The surface covered by the binder combines helices with neighboring strands and loops, and mixes hydrophobic side chains with lysines, arginines and exposed backbone. It belongs to a bacterial [ribosomal protein bS18]-alanine N-acetyltransferase, and the binder is a nanobody. All structures and changes in binding described here are computed from modelled interfaces, not measured.

Target sequence: MPKPRLIELKQSEIGDILLFSDRYRGNELNNLLQKDFVKLYALKCEDQLLGYAVVWFVEKEAQLHWFEIFEPFRGRGLGYTFMGELLSQLRREKIEKVTLEVSEKNTPALRVYKKFGFKRVGMRKNYYPDGSNALLMEITL

Starting nanobody: QVQLQESGGGLVQAGGSLRLSCAASGNIFSSDYMGWYRQAPGKEREFVAAIYPGGFTDYADSVKGRFTISRDNAKNTVYLQMNSLKPEDTAVYYCASNPFRYWGQGTQVTVSS

A model of the two together, with the target as the first chain:
Amino acid sequence: MPKPRLIELKQSEIGDILLFSDRYRGNELNNLLQKDFVKLYALKCEDQLLGYAVVWFVEKEAQLHWFEIFEPFRGRGLGYTFMGELLSQLRREKIEKVTLEVSEKNTPALRVYKKFGFKRVGMRKNYYPDGSNALLMEITL
Amino acid sequence: QVQLQESGGGLVQAGGSLRLSCAASGNIFSSDYMGWYRQAPGKEREFVAAIYPGGFTDYADSVKGRFTISRDNAKNTVYLQMNSLKPEDTAVYYCASNPFRYWGQGTQVTVSS
């Protein structure tokens, strides 16, 4: 497989995301992307989108609101690759801190975040519909 | 509690090489990423290189291909191998750990033409 690359997607390019991911429905993602502080990144190999991330920029902080490898491409280390490329891009954009919330039961995501040195800084009890806690994590760039 | 000490700086001719070391005294978690930053006179501190716990490395565009970051967890030490040095690389070099509570004192690198 050719080396995947990180790209920033524009609003006109979200069709495949809406097809392969059920996180954002209706016009939700379109409405978010109209906001100046929201950016959409994708991991791409040639013409194939492999996953995407939704990031909100607040001064020198990036809030990672969604981070997903599409189901057909999971289990190949692509989440690790995507996070590394994303952090490199955010550093070039002069971001000094990245924050996120993740279910304590999301073992694959937690493994990726720990491999980059994200630190747990809080928790919200029973935050998700399945009763799991949300871990609040951050990394300083 | 934790102190970072840079060493290995000095005066070197353009095209030369230096290896910087950053030794930690105290507990540095193996789960921390380590970074190198530099500051030239009158400029803001800028990112140079990072090495993450999982082994992923990142570099500023200006040093990519010339500098290599590595770590030795047993010695609690991070290295920056700097090759093909240019006068523009002249700066005080600092190491830091995530979440940047700990910075070293810096080591001067001066590259003469």

Residues are numbered sequentially along each chain, not by an antibody scheme. Each design makes one substitution in the incumbent, the best design so far, and is compared with it.

The first design changes glycine 54 to serine in CDR2. The glycine backbone hydrogen-bonds to target Tyr80 and to the backbone of target Lys115. The design ranks better and becomes the incumbent. Serine keeps the Lys115 bond and rests against target Lys115 and Phe116, while binder positions 54 and 56 both lose contact with Tyr80. A small side chain probably fills space that glycine leaves empty.

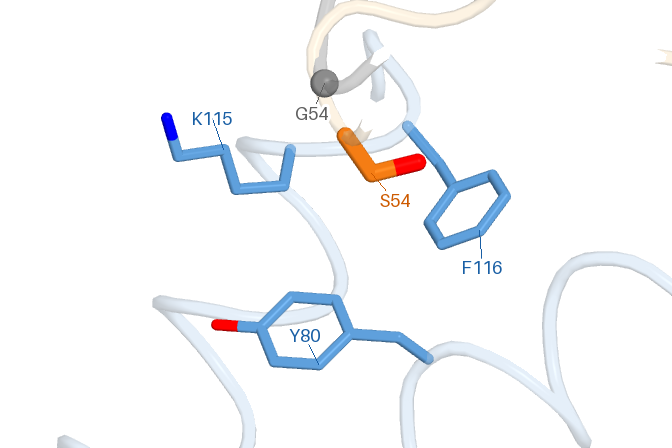
Glycine 54 to serine, with the old side chain in gray, the new one in orange, and target Tyr80, Lys115 and Phe116 in blue. In every panel, a dashed line is a polar contact in that particular model; only those that persist from model to model count as bonds in the text.

Nearby in CDR2, phenylalanine 56 to isoleucine replaces a ring that now lies against target Gly84, Glu85 and Phe116. This design comes out far behind in the prediction. Isoleucine touches target Tyr80 and Phe116 but leaves Gly84 and Glu85, and binder Ser54 loses its Phe116 contact. A glycine exposes a flat patch on a helix, which a ring probably covers better than a branched chain does.

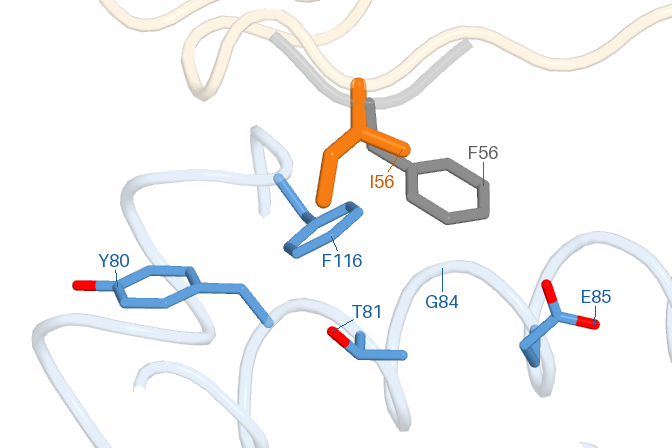
Phenylalanine 56 to isoleucine, beside target Tyr80, Gly84, Glu85 and Phe116.

Proline 53 to isoleucine alters a CDR2 residue that contacts target Lys115 and Phe116. The substitution is predicted to be beneficial and joins Ser54 in the incumbent. Isoleucine gives up Phe116 but stays against Lys115 and forms a backbone-to-backbone hydrogen bond with it. Proline has no amide hydrogen and restricts the loop, so the gain may come from the changed backbone.

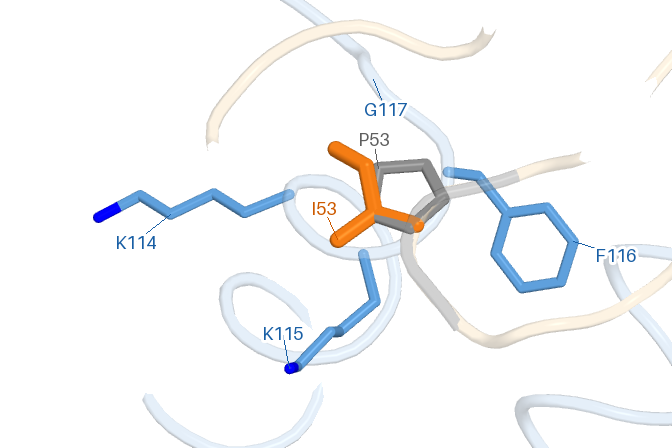
Proline 53 to isoleucine, with target Lys114, Lys115, Phe116 and Gly117.

With Ile53 in place, serine 54 to glycine removes the side chain that meets target Lys115 and Phe116. The design ranks worse, so serine stays. Binder positions 54 and 56 regain their contacts with target Tyr80, while binder Ser31 loses a hydrogen bond to target Lys119. Contact with Tyr80 apparently does not make up for what serine provides.

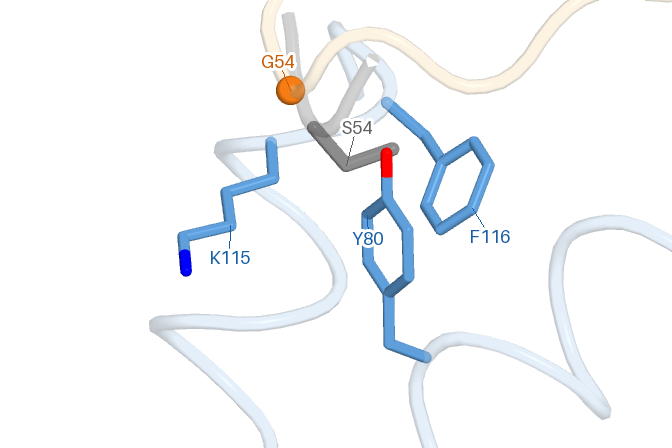
Serine 54 to glycine, near target Tyr80, Lys115 and Phe116.

Serine 54 to glutamate puts a longer, charged side chain at the same contact with target Lys115 and Phe116. It underperforms badly in silico, and the nanobody cannot be placed reliably on the target. Despite the nearby lysine, the site may be too tight for a carboxylate that needs water around it.

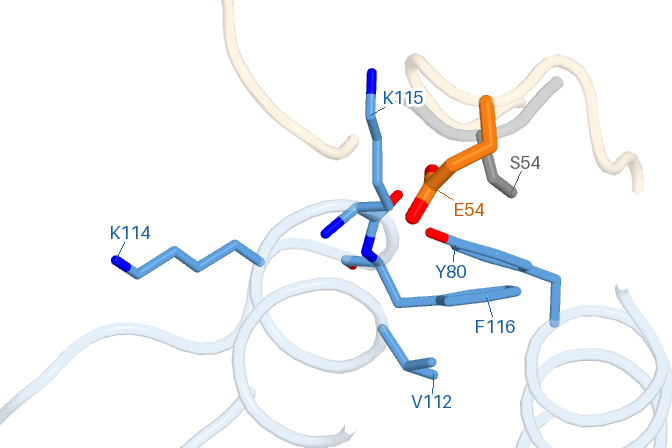
Serine 54 to glutamate, overlaid on the incumbent's pose near target Tyr80, Lys115 and Phe116.

Tyrosine 52 to phenylalanine removes a hydroxyl from CDR2. The tyrosine nestles against target Leu87 and Phe116 and hydrogen-bonds to target Arg91. The design ranks far worse and yields no trustworthy complex. Since the ring is retained, the loss suggests that the hydroxyl's bond to Arg91 matters.

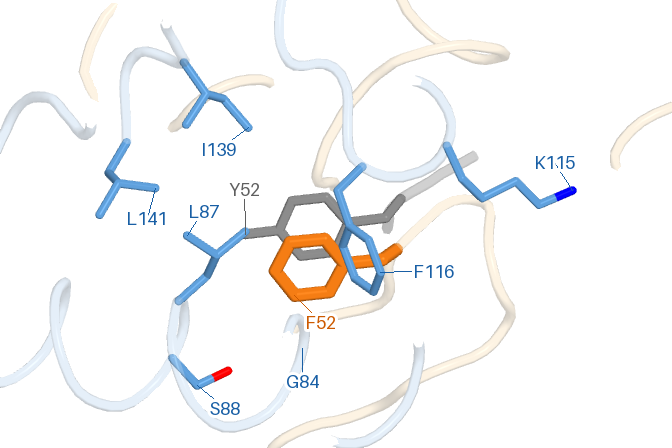
Tyrosine 52 to phenylalanine, among target Leu87, Phe116, Ile139 and Leu141.

Serine 54 to tyrosine introduces a large ring where serine touches target Lys115 and Phe116 and bonds to the Lys115 backbone. This is expected to hurt greatly. Tyrosine leans on target Tyr80 and Lys115, but the backbone bond disappears, as do the bond and packing between binder Ile53 and Lys115. The bulk likely pushes the loop away.

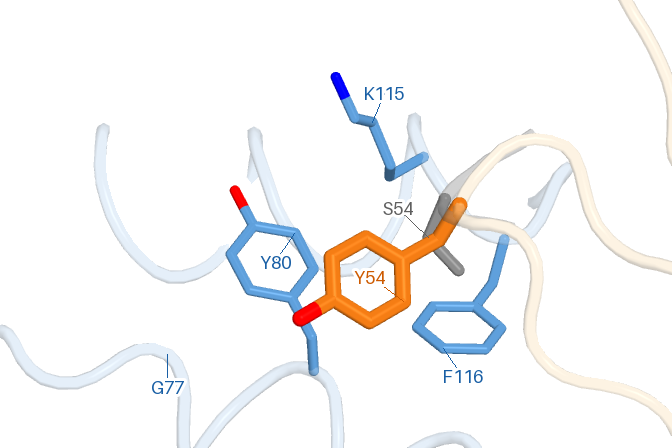
Serine 54 to tyrosine, beside target Tyr80, Lys115 and Phe116.

Tyrosine 52 to aspartate exchanges the residue spanning target Leu87, Phe116 and Arg91 for a short acid. The prediction puts it far behind, with no dependable binding geometry. Aspartate can pair with arginine in principle, but here it probably lacks the reach and leaves a charge by hydrophobic side chains.

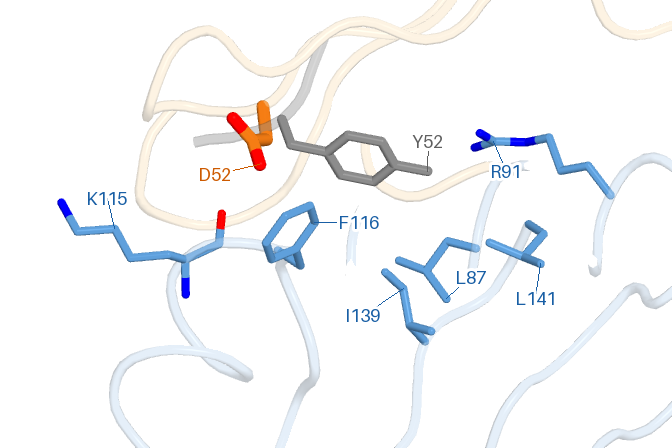
Tyrosine 52 to aspartate, overlaid on the incumbent's pose near target Leu87, Arg91 and Phe116.

Phenylalanine 56 to tyrosine adds a hydroxyl to the ring covering target Gly84, Glu85 and Phe116. The design underperforms in silico. Tyrosine preserves that packing and adds hydrogen bonds to the backbone of Gly84 and Glu85 and to the Glu85 side chain, so the contacts do not explain the result. One possibility is that the new bonds fail to repay the cost of taking the hydroxyl out of water.

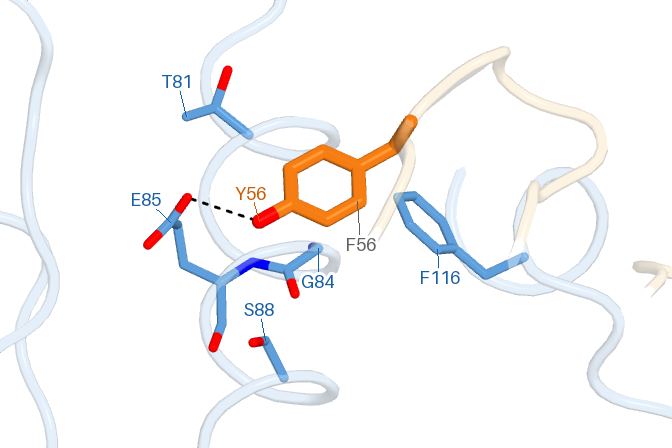
Phenylalanine 56 to tyrosine, with target Gly84, Glu85, Ser88 and Phe116.

Aspartate 58 to glutamate lengthens a CDR2 acid that touches and hydrogen-bonds to target Ser88 and forms a salt bridge with target Arg91. The substitution is predicted to be strongly deleterious. The salt bridge survives, and new contacts include binder Tyr37 with Arg91 and binder Pro99 with target Leu141. However, the Ser88 hydrogen bond is lost, along with one from binder Ser31 to target Lys119. Aspartate seems to have the length to serve Ser88 and Arg91 together.

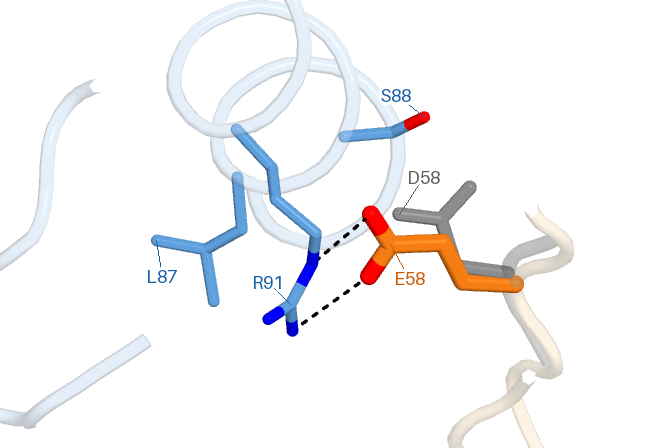
Aspartate 58 to glutamate, beside target Leu87, Ser88 and Arg91.

In CDR1, tyrosine 33 to phenylalanine alters a residue that lies on target Ile139 and hydrogen-bonds to target Arg91 and the Thr140 backbone. The design ranks far worse, and its placement is uncertain. As at binder position 52, a ring alone appears insufficient, probably because the hydroxyl ties it to polar partners.

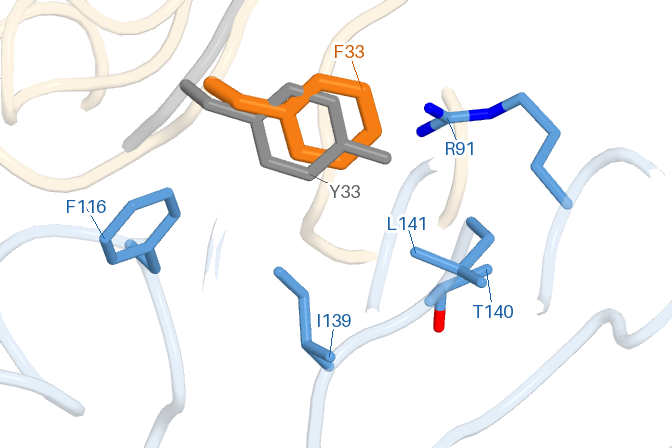
Tyrosine 33 to phenylalanine, near target Arg91, Ile139 and Thr140.

Tyrosine 52 to glycine deletes the side chain that engages target Leu87, Phe116 and Arg91. It underperforms by a wide margin in silico, without a credible docked arrangement. The likely costs are a cavity, a missing hydrogen bond and a looser loop.

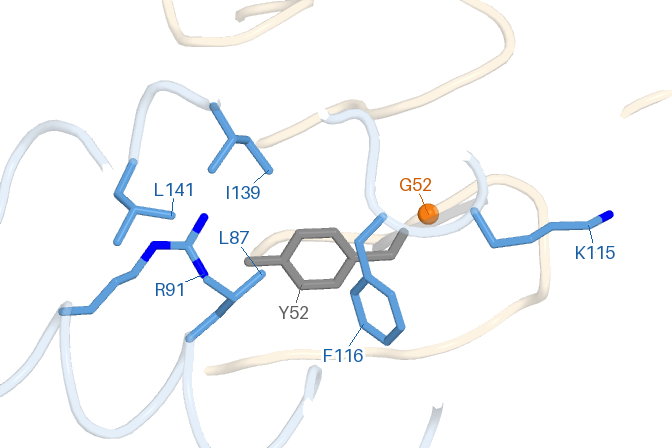
Tyrosine 52 to glycine, overlaid on the incumbent's pose by target Leu87, Arg91 and Phe116.

Aspartate 32 to proline replaces the CDR1 residue that forms a salt bridge with target Lys119. This is expected to hurt severely, and the modelled complex is unreliable. Proline both removes the charge and constrains the backbone, so either effect could be responsible.

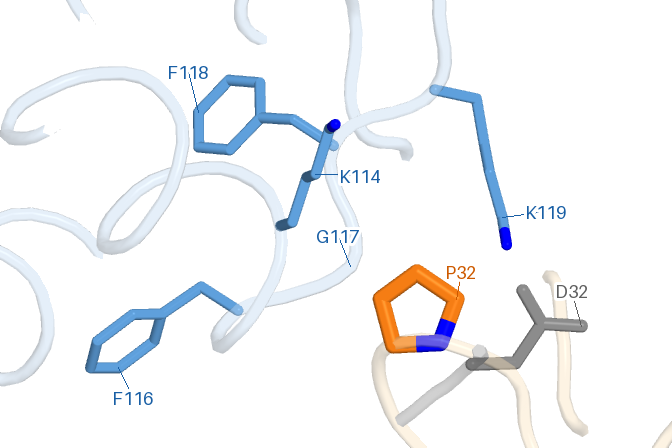
Aspartate 32 to proline, overlaid on the incumbent's pose near target Gly117, Phe118 and Lys119.

Isoleucine 53 to leucine moves the branch point of a residue that touches target Lys115 and bonds to its backbone. The substitution is predicted to be neutral, and the incumbent keeps isoleucine. Leucine makes the same contacts, while binder Asn98 gains a hydrogen bond to target Thr140 and binder Ser31 loses one to target Lys119. This fits the idea that the backbone matters more here than the exact side-chain shape.

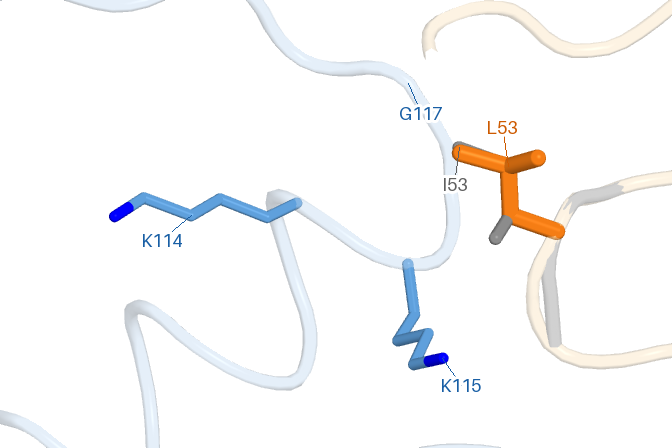
Isoleucine 53 to leucine, with target Lys114, Lys115 and Gly117.

Phenylalanine 56 to leucine swaps the ring on target Gly84, Glu85 and Phe116 for a smaller aliphatic group. The design falls far behind in the prediction and has no well-defined placement. Together with the isoleucine result at this position, this suggests that hydrophobicity cannot replace a flat aromatic face.

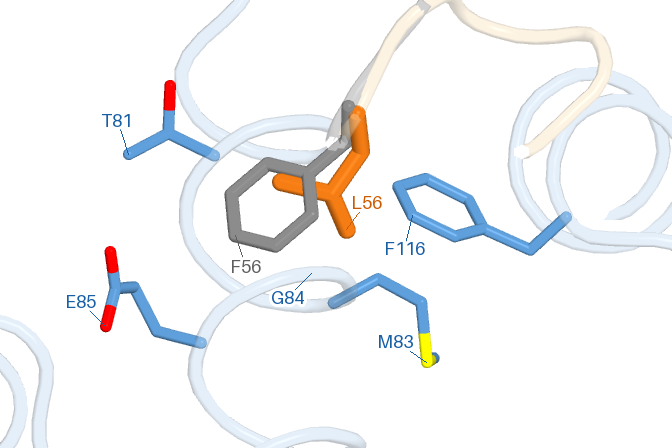
Phenylalanine 56 to leucine, overlaid on the incumbent's pose beside target Gly84, Glu85 and Phe116.

Tyrosine 52 to leucine puts a purely hydrophobic chain where tyrosine meets target Leu87, Phe116 and Arg91. It ranks far worse, leaving the bound arrangement unresolved. Leucine could suit the nonpolar neighbors, but its inability to hydrogen-bond to Arg91 probably counts against it.

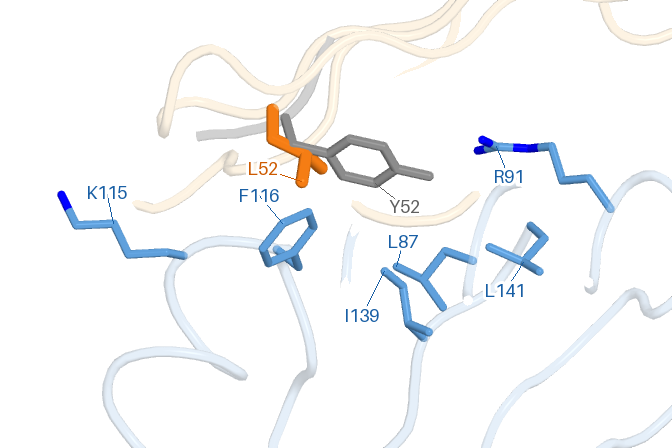
Tyrosine 52 to leucine, overlaid on the incumbent's pose among target Leu87, Arg91 and Phe116.

Tyrosine 52 to valine offers those same target residues a shorter, branched side chain. The change is predicted to be highly deleterious, again with no reliable complex. Valine presumably neither fills the ring's space nor replaces its hydroxyl.

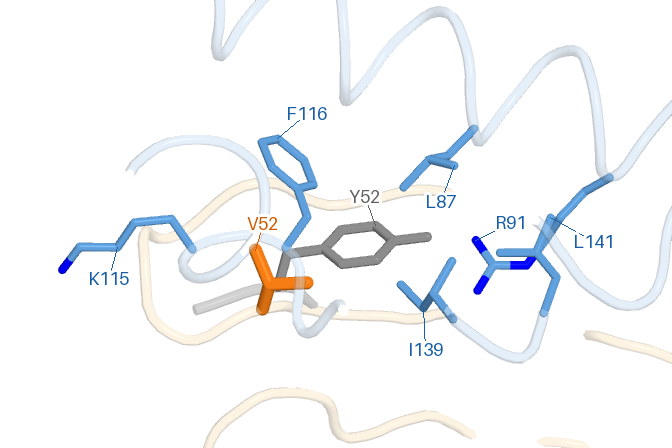
Tyrosine 52 to valine, overlaid on the incumbent's pose with target Leu87, Arg91 and Phe116.

In CDR3, asparagine 98 to tyrosine replaces an amide that hydrogen-bonds to the backbone of target Gly117 and Thr140. The design underperforms heavily in silico. Tyrosine rests on Thr140 but makes neither bond, which suggests that this spot needs a compact polar group able to bridge the two stretches of backbone.

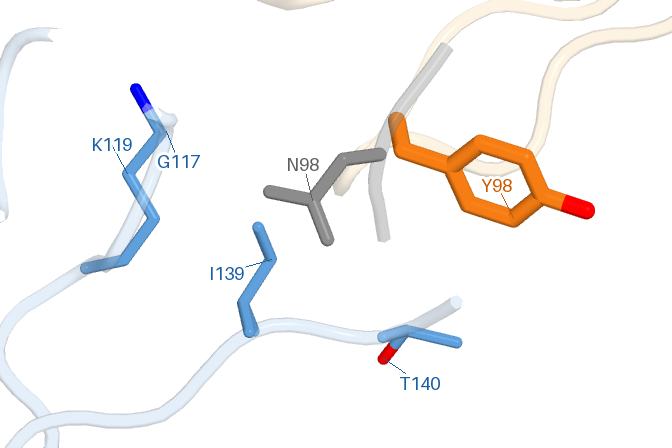
Asparagine 98 to tyrosine, near target Gly117, Lys119, Ile139 and Thr140.

The best design overall carries glycine 54 to serine and proline 53 to isoleucine. It ranks better than the starting nanobody, and its interface is predicted with confidence.

Final nanobody: QVQLQESGGGLVQAGGSLRLSCAASGNIFSSDYMGWYRQAPGKEREFVAAIYISGFTDYADSVKGRFTISRDNAKNTVYLQMNSLKPEDTAVYYCASNPFRYWGQGTQVTVSS

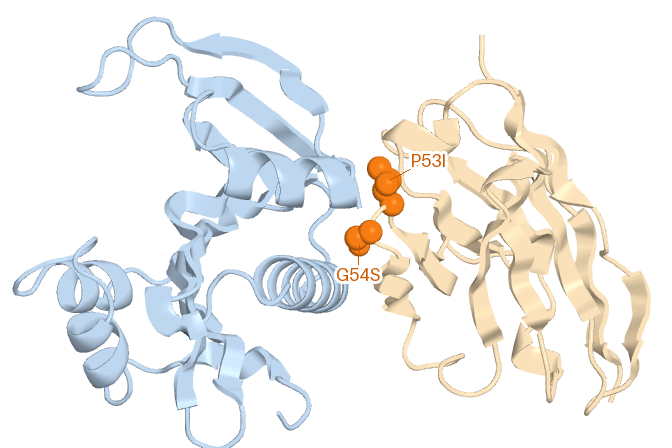
The final complex, with the target in pale blue, the binder in pale orange, and the substituted side chains of binder Ile53 and Ser54 as orange spheres.

Against this target, the predictions favor a CDR2 fitted closely to the helical surface. Binder position 52 calls for tyrosine, with its ring on target Leu87 and Phe116 and its hydroxyl at target Arg91. Position 53 accepts isoleucine or leucine, and serine is the best residue tried at 54, with both positions bonding to the backbone of target Lys115. Position 56 favors phenylalanine over the patch at target Gly84, and position 58 favors aspartate between target Ser88 and Arg91.

In the other loops, the predictions favor keeping binder Asp32 opposite target Lys119, Tyr33 between target Arg91 and Thr140, and Asn98 on the target backbone at Gly117 and Thr140. Binder Ser31, Phe47 and Phe100 also make contacts, but their importance is untested. The changes to avoid are removing the hydroxyl at binder position 33 or 52, proline at 32, a bulky or acidic residue at 54, an aliphatic chain or added hydroxyl at 56, a longer acid at 58 and a large ring at 98. In these models, precise fit and well-placed hydrogen bonds appear to count for more than extra contacts.